Tuning a minibinder against an IS21-like transposase domain

The target is a sequence from an IS21-like transposase C-terminal domain-containing protein of Bacillota, and the binder is a helical miniprotein of 84 residues. Every structure and every effect on binding described here is computed, and none is measured.

Target sequence: MYQKEVAALDSIPKYRFDTSKTAIARVDDFSTVRYEKNNYSVPARYLRKDVTVKGYANNINILHQGTVIASYSRQYGSGYTQYRLEHYIDLIERKPRSVHNARPVKETLTEEILEWGRQLPGGNKEMVKLLRLCIDYGEERILSIKHQIPIHIIPSVDM

Starting binder sequence: GKTLKEYAKELGFEDFKKAIKKAGFKLKEGEEDEEEEDEEIKKIYKKFKKMLKKIMKENEDDIEYTKDEFKLLLANFILQLQNQ

A model of the two together, with the target as the first chain:
Amino acid sequence: MYQKEVAALDSIPKYRFDTSKTAIARVDDFSTVRYEKNNYSVPARYLRKDVTVKGYANNINILHQGTVIASYSRQYGSGYTQYRLEHYIDLIERKPRSVHNARPVKETLTEEILEWGRQLPGGNKEMVKLLRLCIDYGEERILSIKHQIPIHIIPSVDM
Amino acid sequence: GKTLKEYAKELGFEDFKKAIKKAGFKLKEGEEDEEEEDEEIKKIYKKFKKMLKKIMKENEDDIEYTKDEFKLLLANFILQLQNQ
């Protein structure tokens, strides 16, 4: 971070600052932990539990009882939240009425997937199944299934 | 996973009928009884199988799909029919 500026000043140490530091945080009701003014999701099974956050220069590890439960690229600045949809999918499945508007859903998926999911027959449960597929296989593969049906296949008895 | 060819072989009319009714597909208004409904659903079933055959021809790959991916393909087909 600061070694190139330090060379100009000579009064600051020539080594870069190591942002690797450890903090204890409690997982909030939105399944996130706060670290250095930003929030990061963790799996929902850790709701309201204490976790350890280890910040490094380029990444953050979040641990529970010695096991890494989530990892992120470091977000500098303030007020950002990084979500992983897989951290919320079980909660959403238990209360699927929120599936279209939940912030982790809206923040992690493209609008094409979200619009398609709103239109699929089968309602909110079908939307949840679409989300699980996106988690398991990625949006790109799942959208390819959408695009394999040509728009305007006209129903015909004799095909 | 299975190929679309394998899913097409496994998908019987009664399973298709259950899936399309579960999705809320409605036939157009008219005189309807169970036999007339089944004949209309059979036409749709044949169309779905023809669509699968067309997809297989266009790709020429033995791409495998999980069961849930195949159900999504079916759900999207039903959506396209409802938008006709």

The site lies near the target's C-terminal end. Its helices present hydrophobic residues such as W116, L130, L133 and I145 alongside the charged E126 and R141, while its loops contribute L120, P121 and the stretch from I149 to I154. Each design below is made from, and compared with, the best design up to that point, called the reference. All mutations are in the binder.

How should a design carrying L79A and Q84E rank against the reference in predicted binding? Far below it. In the starting design, L79 of the binder's fourth helix rests against the target's Q119 and L120, while Q84, at the very end of the chain, only grazes the target's I154. The new design yields no reliable bound structure. Alanine removes most of the leucine's hydrophobic surface and glutamate adds a negative charge, but since they arrive together, the loss cannot be assigned to either.

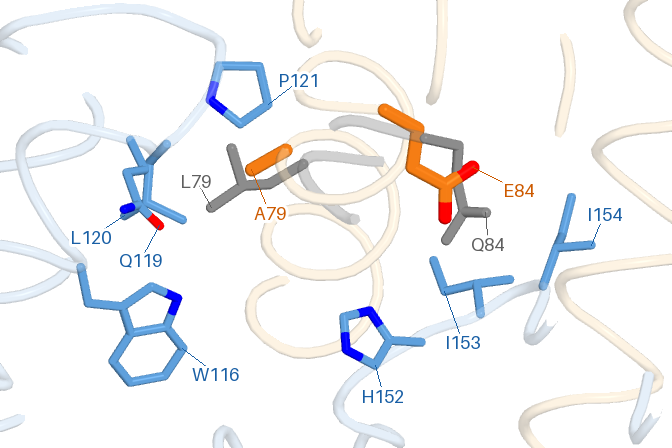
The L79A and Q84E mutations near the target's Q119, L120 and I154, with old side chains in gray, new ones in orange and target residues in blue. The close-ups each come from a single predicted structure, whose polar contacts are dashed; the discussion ignores those that don't recur across predictions.

What is the verdict on E64K? Neutral, with predicted binding about the same. This binder loop residue hydrogen-bonds to the target's R141 through its backbone, and it does so as either glutamate or lysine. A backbone bond can survive a change of side chain, which probably explains why even a charge reversal matters so little. The reference stays as it is.

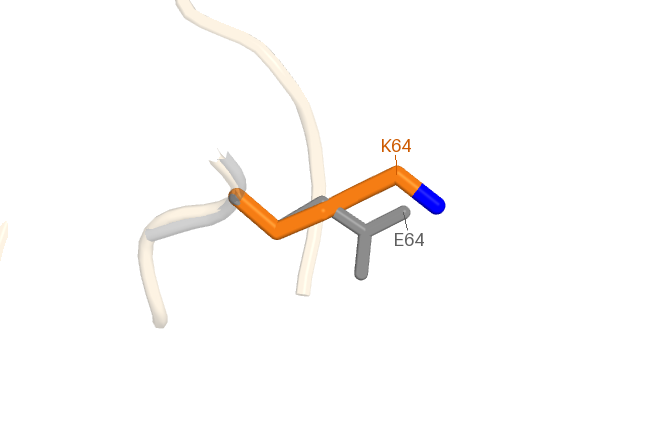
The E64K mutation, with no target residue near enough to be drawn.

In the model, do L79Y and L81F together tighten or loosen the complex? They loosen it greatly. Both put aromatic rings on the binder's fourth helix. L79 lies against the target's Q119 and L120, whereas L81 has no consistent contact, and after the change the binder cannot be placed with confidence. Crowding at position 79 is plausible, though this pair alone cannot establish it.

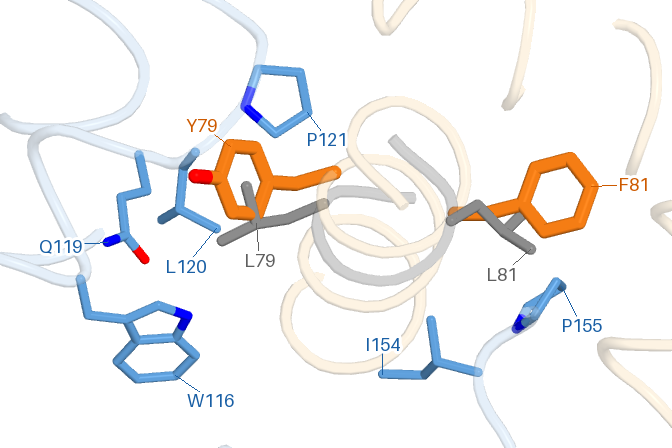
The L79Y and L81F mutations, with the target's Q119, L120, I154 and P155.

Is a design with K43L and L79F predicted to be better, worse or tied? Much worse. K43, in the binder's third helix, has no regular partner on the target, while L79F replaces the side chain touching the target's Q119 and L120. No dependable complex emerges. Phenylalanine keeps the position hydrophobic, but its flat, rigid ring may fit poorly where a branched leucine sat. A contribution from K43L cannot be excluded.

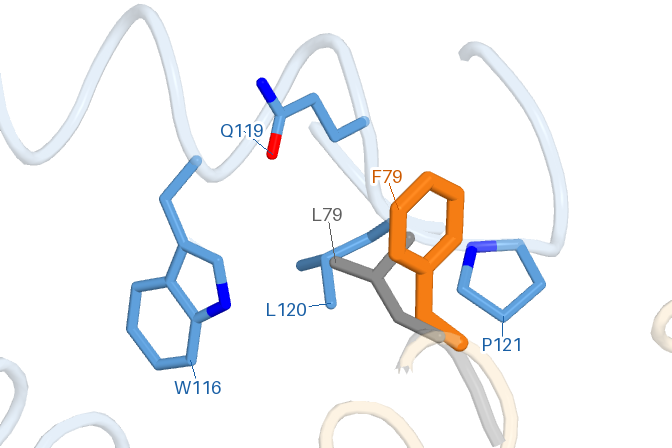
L79F laid onto the earlier design's pose, beside the target's W116, Q119, L120 and P121.

Is predicted binding gained or reduced with L79Y alone? Sharply reduced. The model again fails to settle on a bound arrangement, so exchanging the leucine that meets the target's Q119 and L120 is enough to cause the loss without L81F. The likely inference is that this spot suits the size and shape of leucine, and tyrosine does not reproduce that fit.

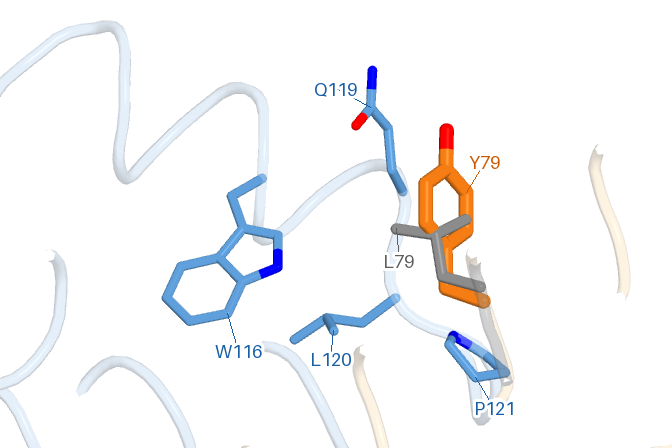
The L79Y mutation beside the target's W116, Q119, L120 and P121.

Is it true that L79R would leave binding unaffected? No, predicted binding drops steeply. Arginine puts a long, charged side chain where leucine packed against the target's Q119 and L120, and no trustworthy pose remains. Designs with a small, an aromatic or a charged residue here all fare badly, although only tyrosine and arginine are tested alone. A need for a medium-sized aliphatic side chain would fit them all, and the reference keeps L79.

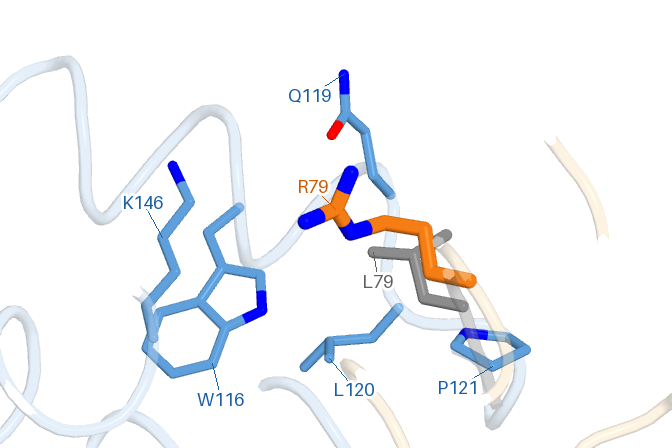
The L79R mutation with the target's W116, Q119, L120, P121 and K146.

Where should I55V rank against the reference in predicted binding? About level with it. I55, in the binder's third helix, leans on the target's Q148, and valine does the same. Both side chains are hydrophobic and branch close to the backbone, so the carbon that valine lacks appears to add little. The mutation is not carried forward.

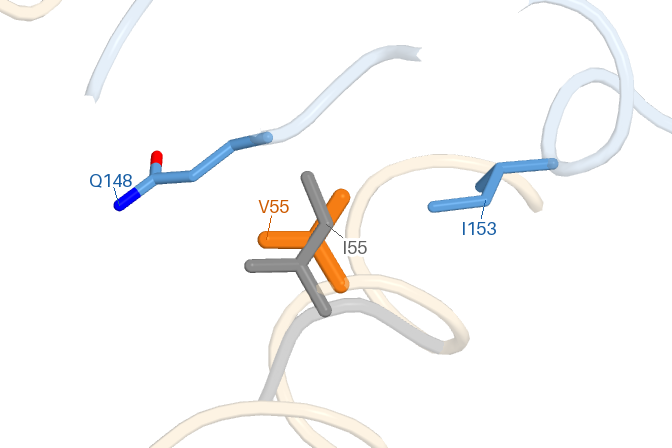
The I55V mutation near the target's Q148 and I153.

What is the verdict on K47Y combined with L79F? Strongly unfavourable, with much weaker predicted binding. In the reference, K47 of the binder's third helix touches the target's P155, and L79 meets its Q119 and L120. The new design has no well-defined position on the target. Tyrosine can stack against proline in principle, but L79F is shared with another poorly ranked design, so this result says little about K47Y itself.

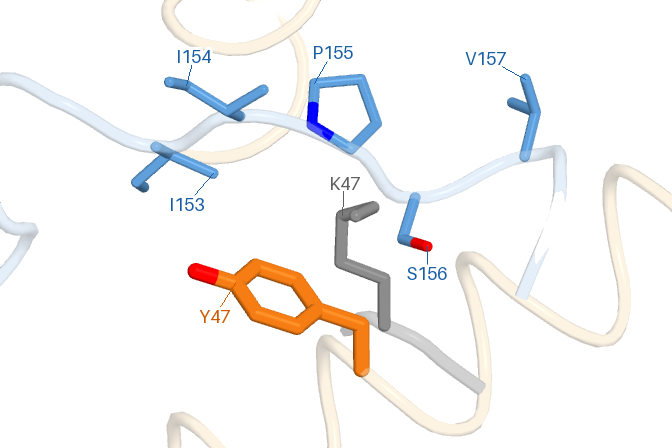
The K47Y mutation beside the target's I153, I154, P155, S156 and V157.

Does E69Y tighten or loosen the modelled complex? It loosens it severely. E69, in the binder's fourth helix, forms a salt bridge with the target's R141 and packs against that arginine and I145. With tyrosine, the docking becomes uncertain. A neutral ring cannot supply the negative charge that complements arginine, and it takes more room, so lost charge pairing and poor fit are both reasonable explanations.

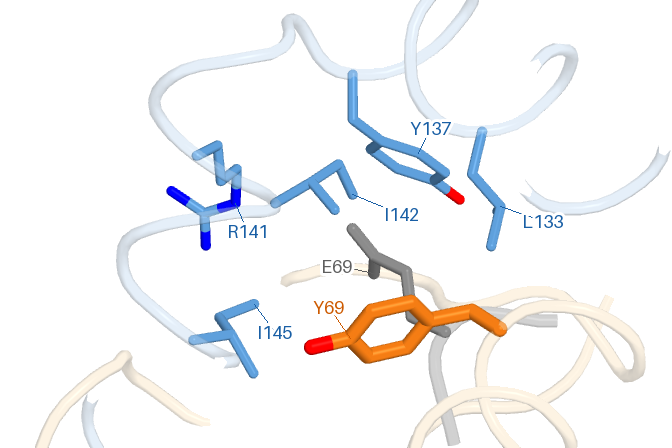
The E69Y mutation among the target's L133, Y137, R141, I142 and I145.

Does A75N come out better, worse or tied in predicted binding? Better. A75, in the binder's fourth helix, only brushes the target's L120, P121 and E126. Asparagine reaches further, packing against P121 and hydrogen-bonding to E126. Its amide is a natural donor for a carboxylate, which probably accounts for the gain. Elsewhere, the binder's Y65 now meets the target's I145, and the binder's Q80 meets I149. The A75N design becomes the reference.

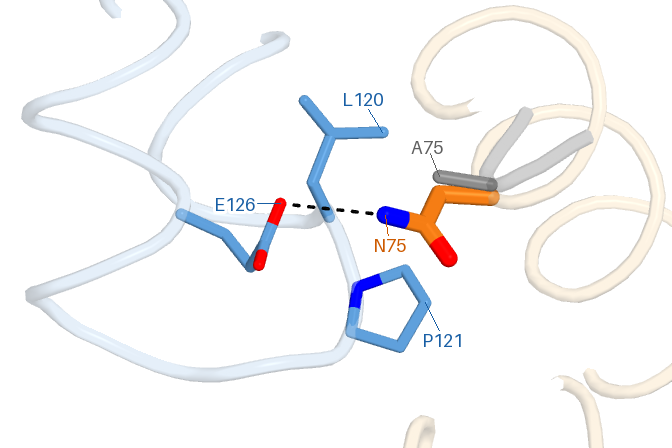
The A75N mutation with the target's L120, P121 and E126.

Is binding expected to be gained or reduced with T66W? Greatly reduced. T66 sits in the binder loop leading into the fourth helix and rests against the target's Y137. With tryptophan, the model finds no convincing complex. The large indole may have no room beside that tyrosine, or the loop may need a compact residue to hold its shape. The mutation is dropped.

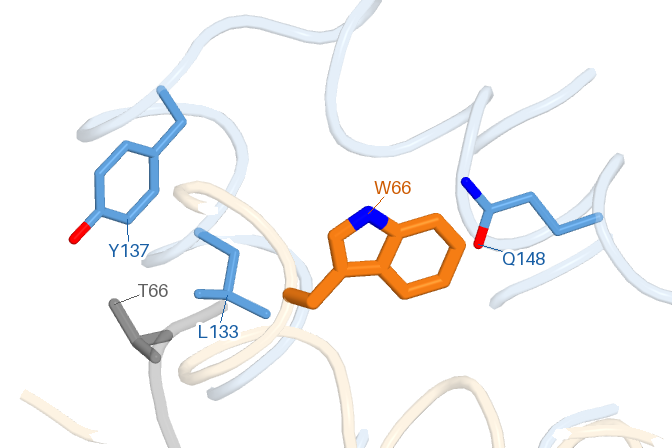
T66W laid onto the earlier design's pose, near the target's L133, Y137 and Q148.

Would A23S and L52F together leave binding unaffected? No, predicted binding rises. Position 23, in the binder's second helix, touches the target's P121 as either alanine or serine. Position 52, in the third helix, has no persistent target contact as leucine or phenylalanine. These local contacts do not explain the gain.

The changes appear elsewhere. The binder's L4 and L73 now touch the target's Q148, and the binder's E69 reaches Y137. Meanwhile the binder's I55 and Y65 lose their links to the target's Q148, and the binder's N76 leaves I149. This suggests a small resettling of the binder, for which neither mutation can be credited alone. Both join A75N in the reference.

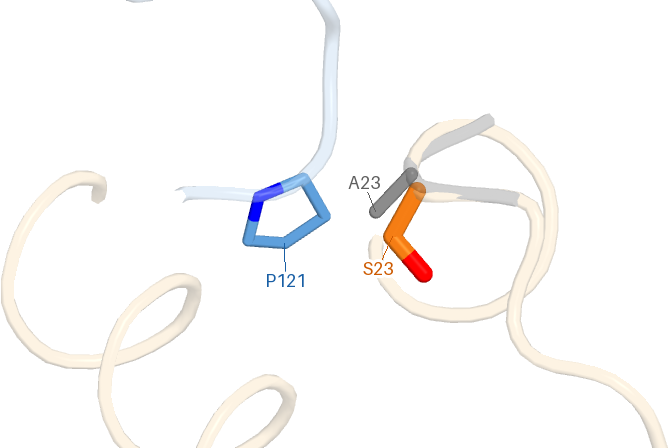
The A23S mutation beside the target's P121.

How should E64K rank against this updated reference? Level with it in predicted binding. The backbone of binder residue 64 again keeps its hydrogen bond to the target's R141. Seeing the same result in two backgrounds supports the idea that side-chain charge matters little here, and E64 is retained.

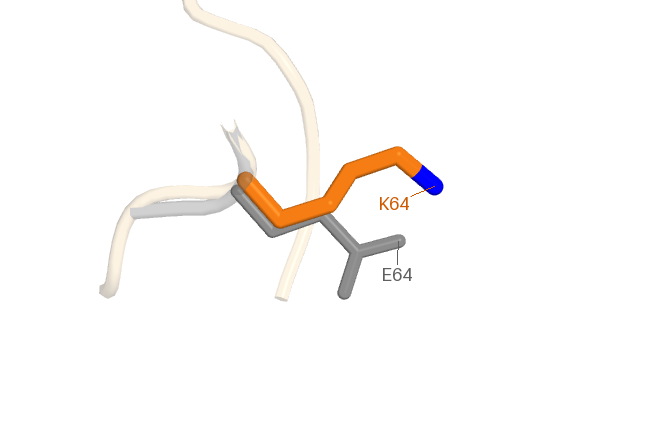
A close-up of E64K, with no target residue within drawing range.

What is the verdict on I20A? Unfavourable, with weaker predicted binding. Neither isoleucine nor alanine at this position in the binder's second helix contacts the target consistently. Yet the target's P121 changes partners, losing the binder's I78 and gaining its L79. The effect seems indirect: shortening the side chain may leave a gap within the binder and shift the helices that face the target. The reference keeps I20.

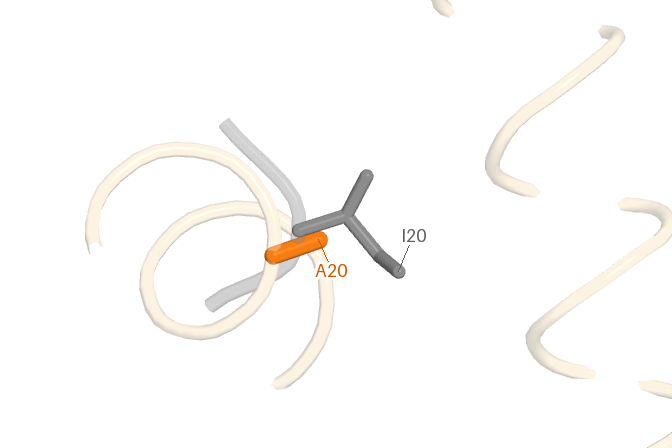
The I20A mutation, with no target residue close enough to appear.

In the model, does N76K tighten or loosen the complex? It loosens it drastically. N76, in the binder's fourth helix, packs against the target's W116 and hydrogen-bonds both to that residue and to the backbone of the target's K146. The lysine design has no credible bound pose. Asparagine's short amide can both donate and accept hydrogen bonds, whereas lysine is longer, charged and only a donor, so it probably cannot bridge the same partners.

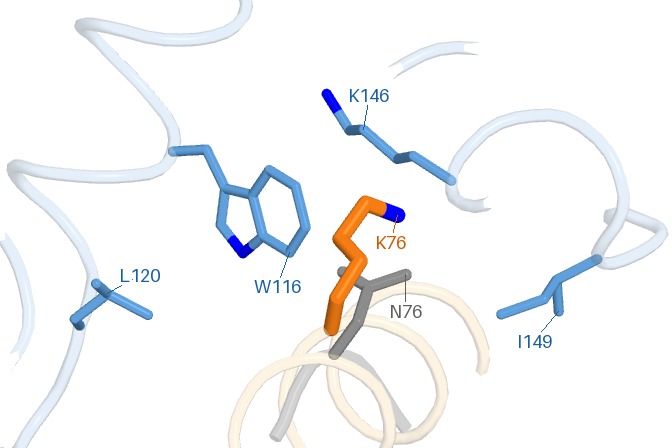
The N76K mutation among the target's W116, L120, K146 and I149.

Is the design with F48Y and M51L predicted to be better, worse or tied? Better. Both positions are in the binder's third helix. F48 has no stable contact with the target, but Y48 packs against its I154. M51 touches the target's I149, while L51 meets I153. An aromatic ring and a branched aliphatic side chain both suit these neighbouring isoleucines, so improved packing is a plausible cause, though the mutations are not tested separately.

Elsewhere, the binder's K22, N59 and L81 gain contacts with the target's G122, Q148 and I153, respectively. The binder's L4 and L73 let go of the target's Q148, and the binder's L72 loses I145. Both mutations are carried into the reference.

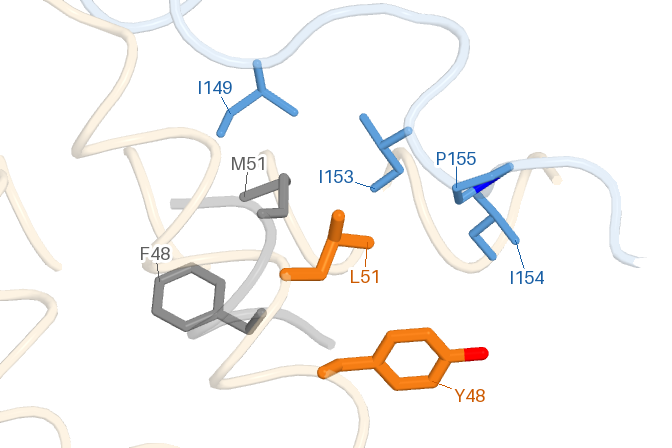
The F48Y and M51L mutations with the target's I149, I153, I154 and P155.

Is predicted binding gained or reduced with L72A and L73F? Heavily reduced. In the binder's fourth helix, L72 nestles among the target's W116, L120, L130 and L133, and L73 lies against the target's I145 and I149. After the change, the binder's placement is unresolved. Alanine would leave a hydrophobic pocket underfilled, while phenylalanine may crowd the isoleucines. Either or both could be responsible, and the leucines stay.

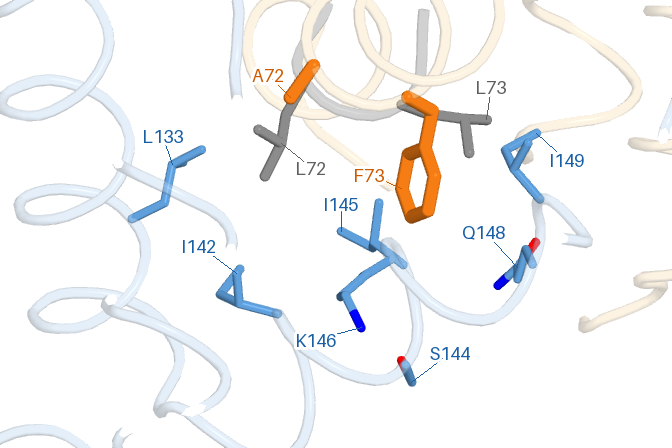
L72A and L73F laid onto the earlier design's pose, with the target's L133, I145, K146, Q148 and I149.

The best design overall carries A23S, F48Y, M51L, L52F and A75N. Its predicted binding is far better than that of the start, and its interface is modelled with confidence.

Final binder sequence: GKTLKEYAKELGFEDFKKAIKKSGFKLKEGEEDEEEEDEEIKKIYKKYKKLFKKIMKENEDDIEYTKDEFKLLLNNFILQLQNQ

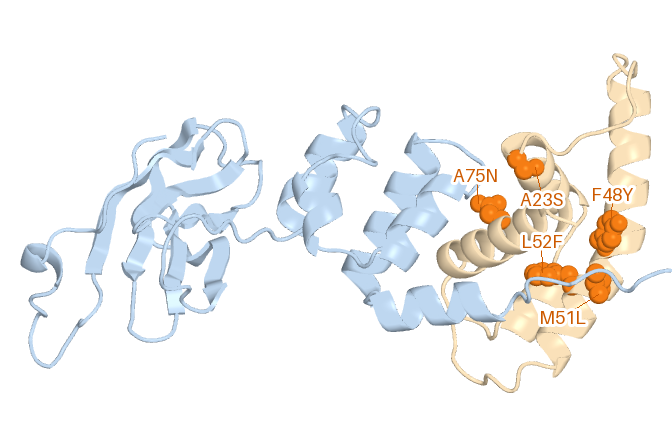
The whole final complex, with the target in pale blue, the binder in pale orange and side chains that differ from the start as orange spheres.

Against this target, the predictions favour a binder whose fourth helix combines fitted hydrophobic side chains with well-placed polar ones. They favour leucine at binder position 79, against the target's Q119 and L120, and leucines at 72 and 73, tested only as a pair, against the W116 pocket and the target's I145 and I149. On the same helix, they favour glutamate at 69 for the target's R141, asparagine at 75 for its E126, and asparagine at 76 for its W116 and K146 backbone.

Around that helix, the predictions favour Y48 with L51 on the binder, facing the target's I154 and I153, and the binder's S23 with F52, although the reason for that pair is unclear. Binder position 64 tolerates lysine and position 55 tolerates valine. The changes to avoid, according to the model, are replacing L79, putting tryptophan at 66 or tyrosine at 69, swapping N76 for lysine, combining L72A with L73F, and trimming I20, which appears to support the interface without touching the target.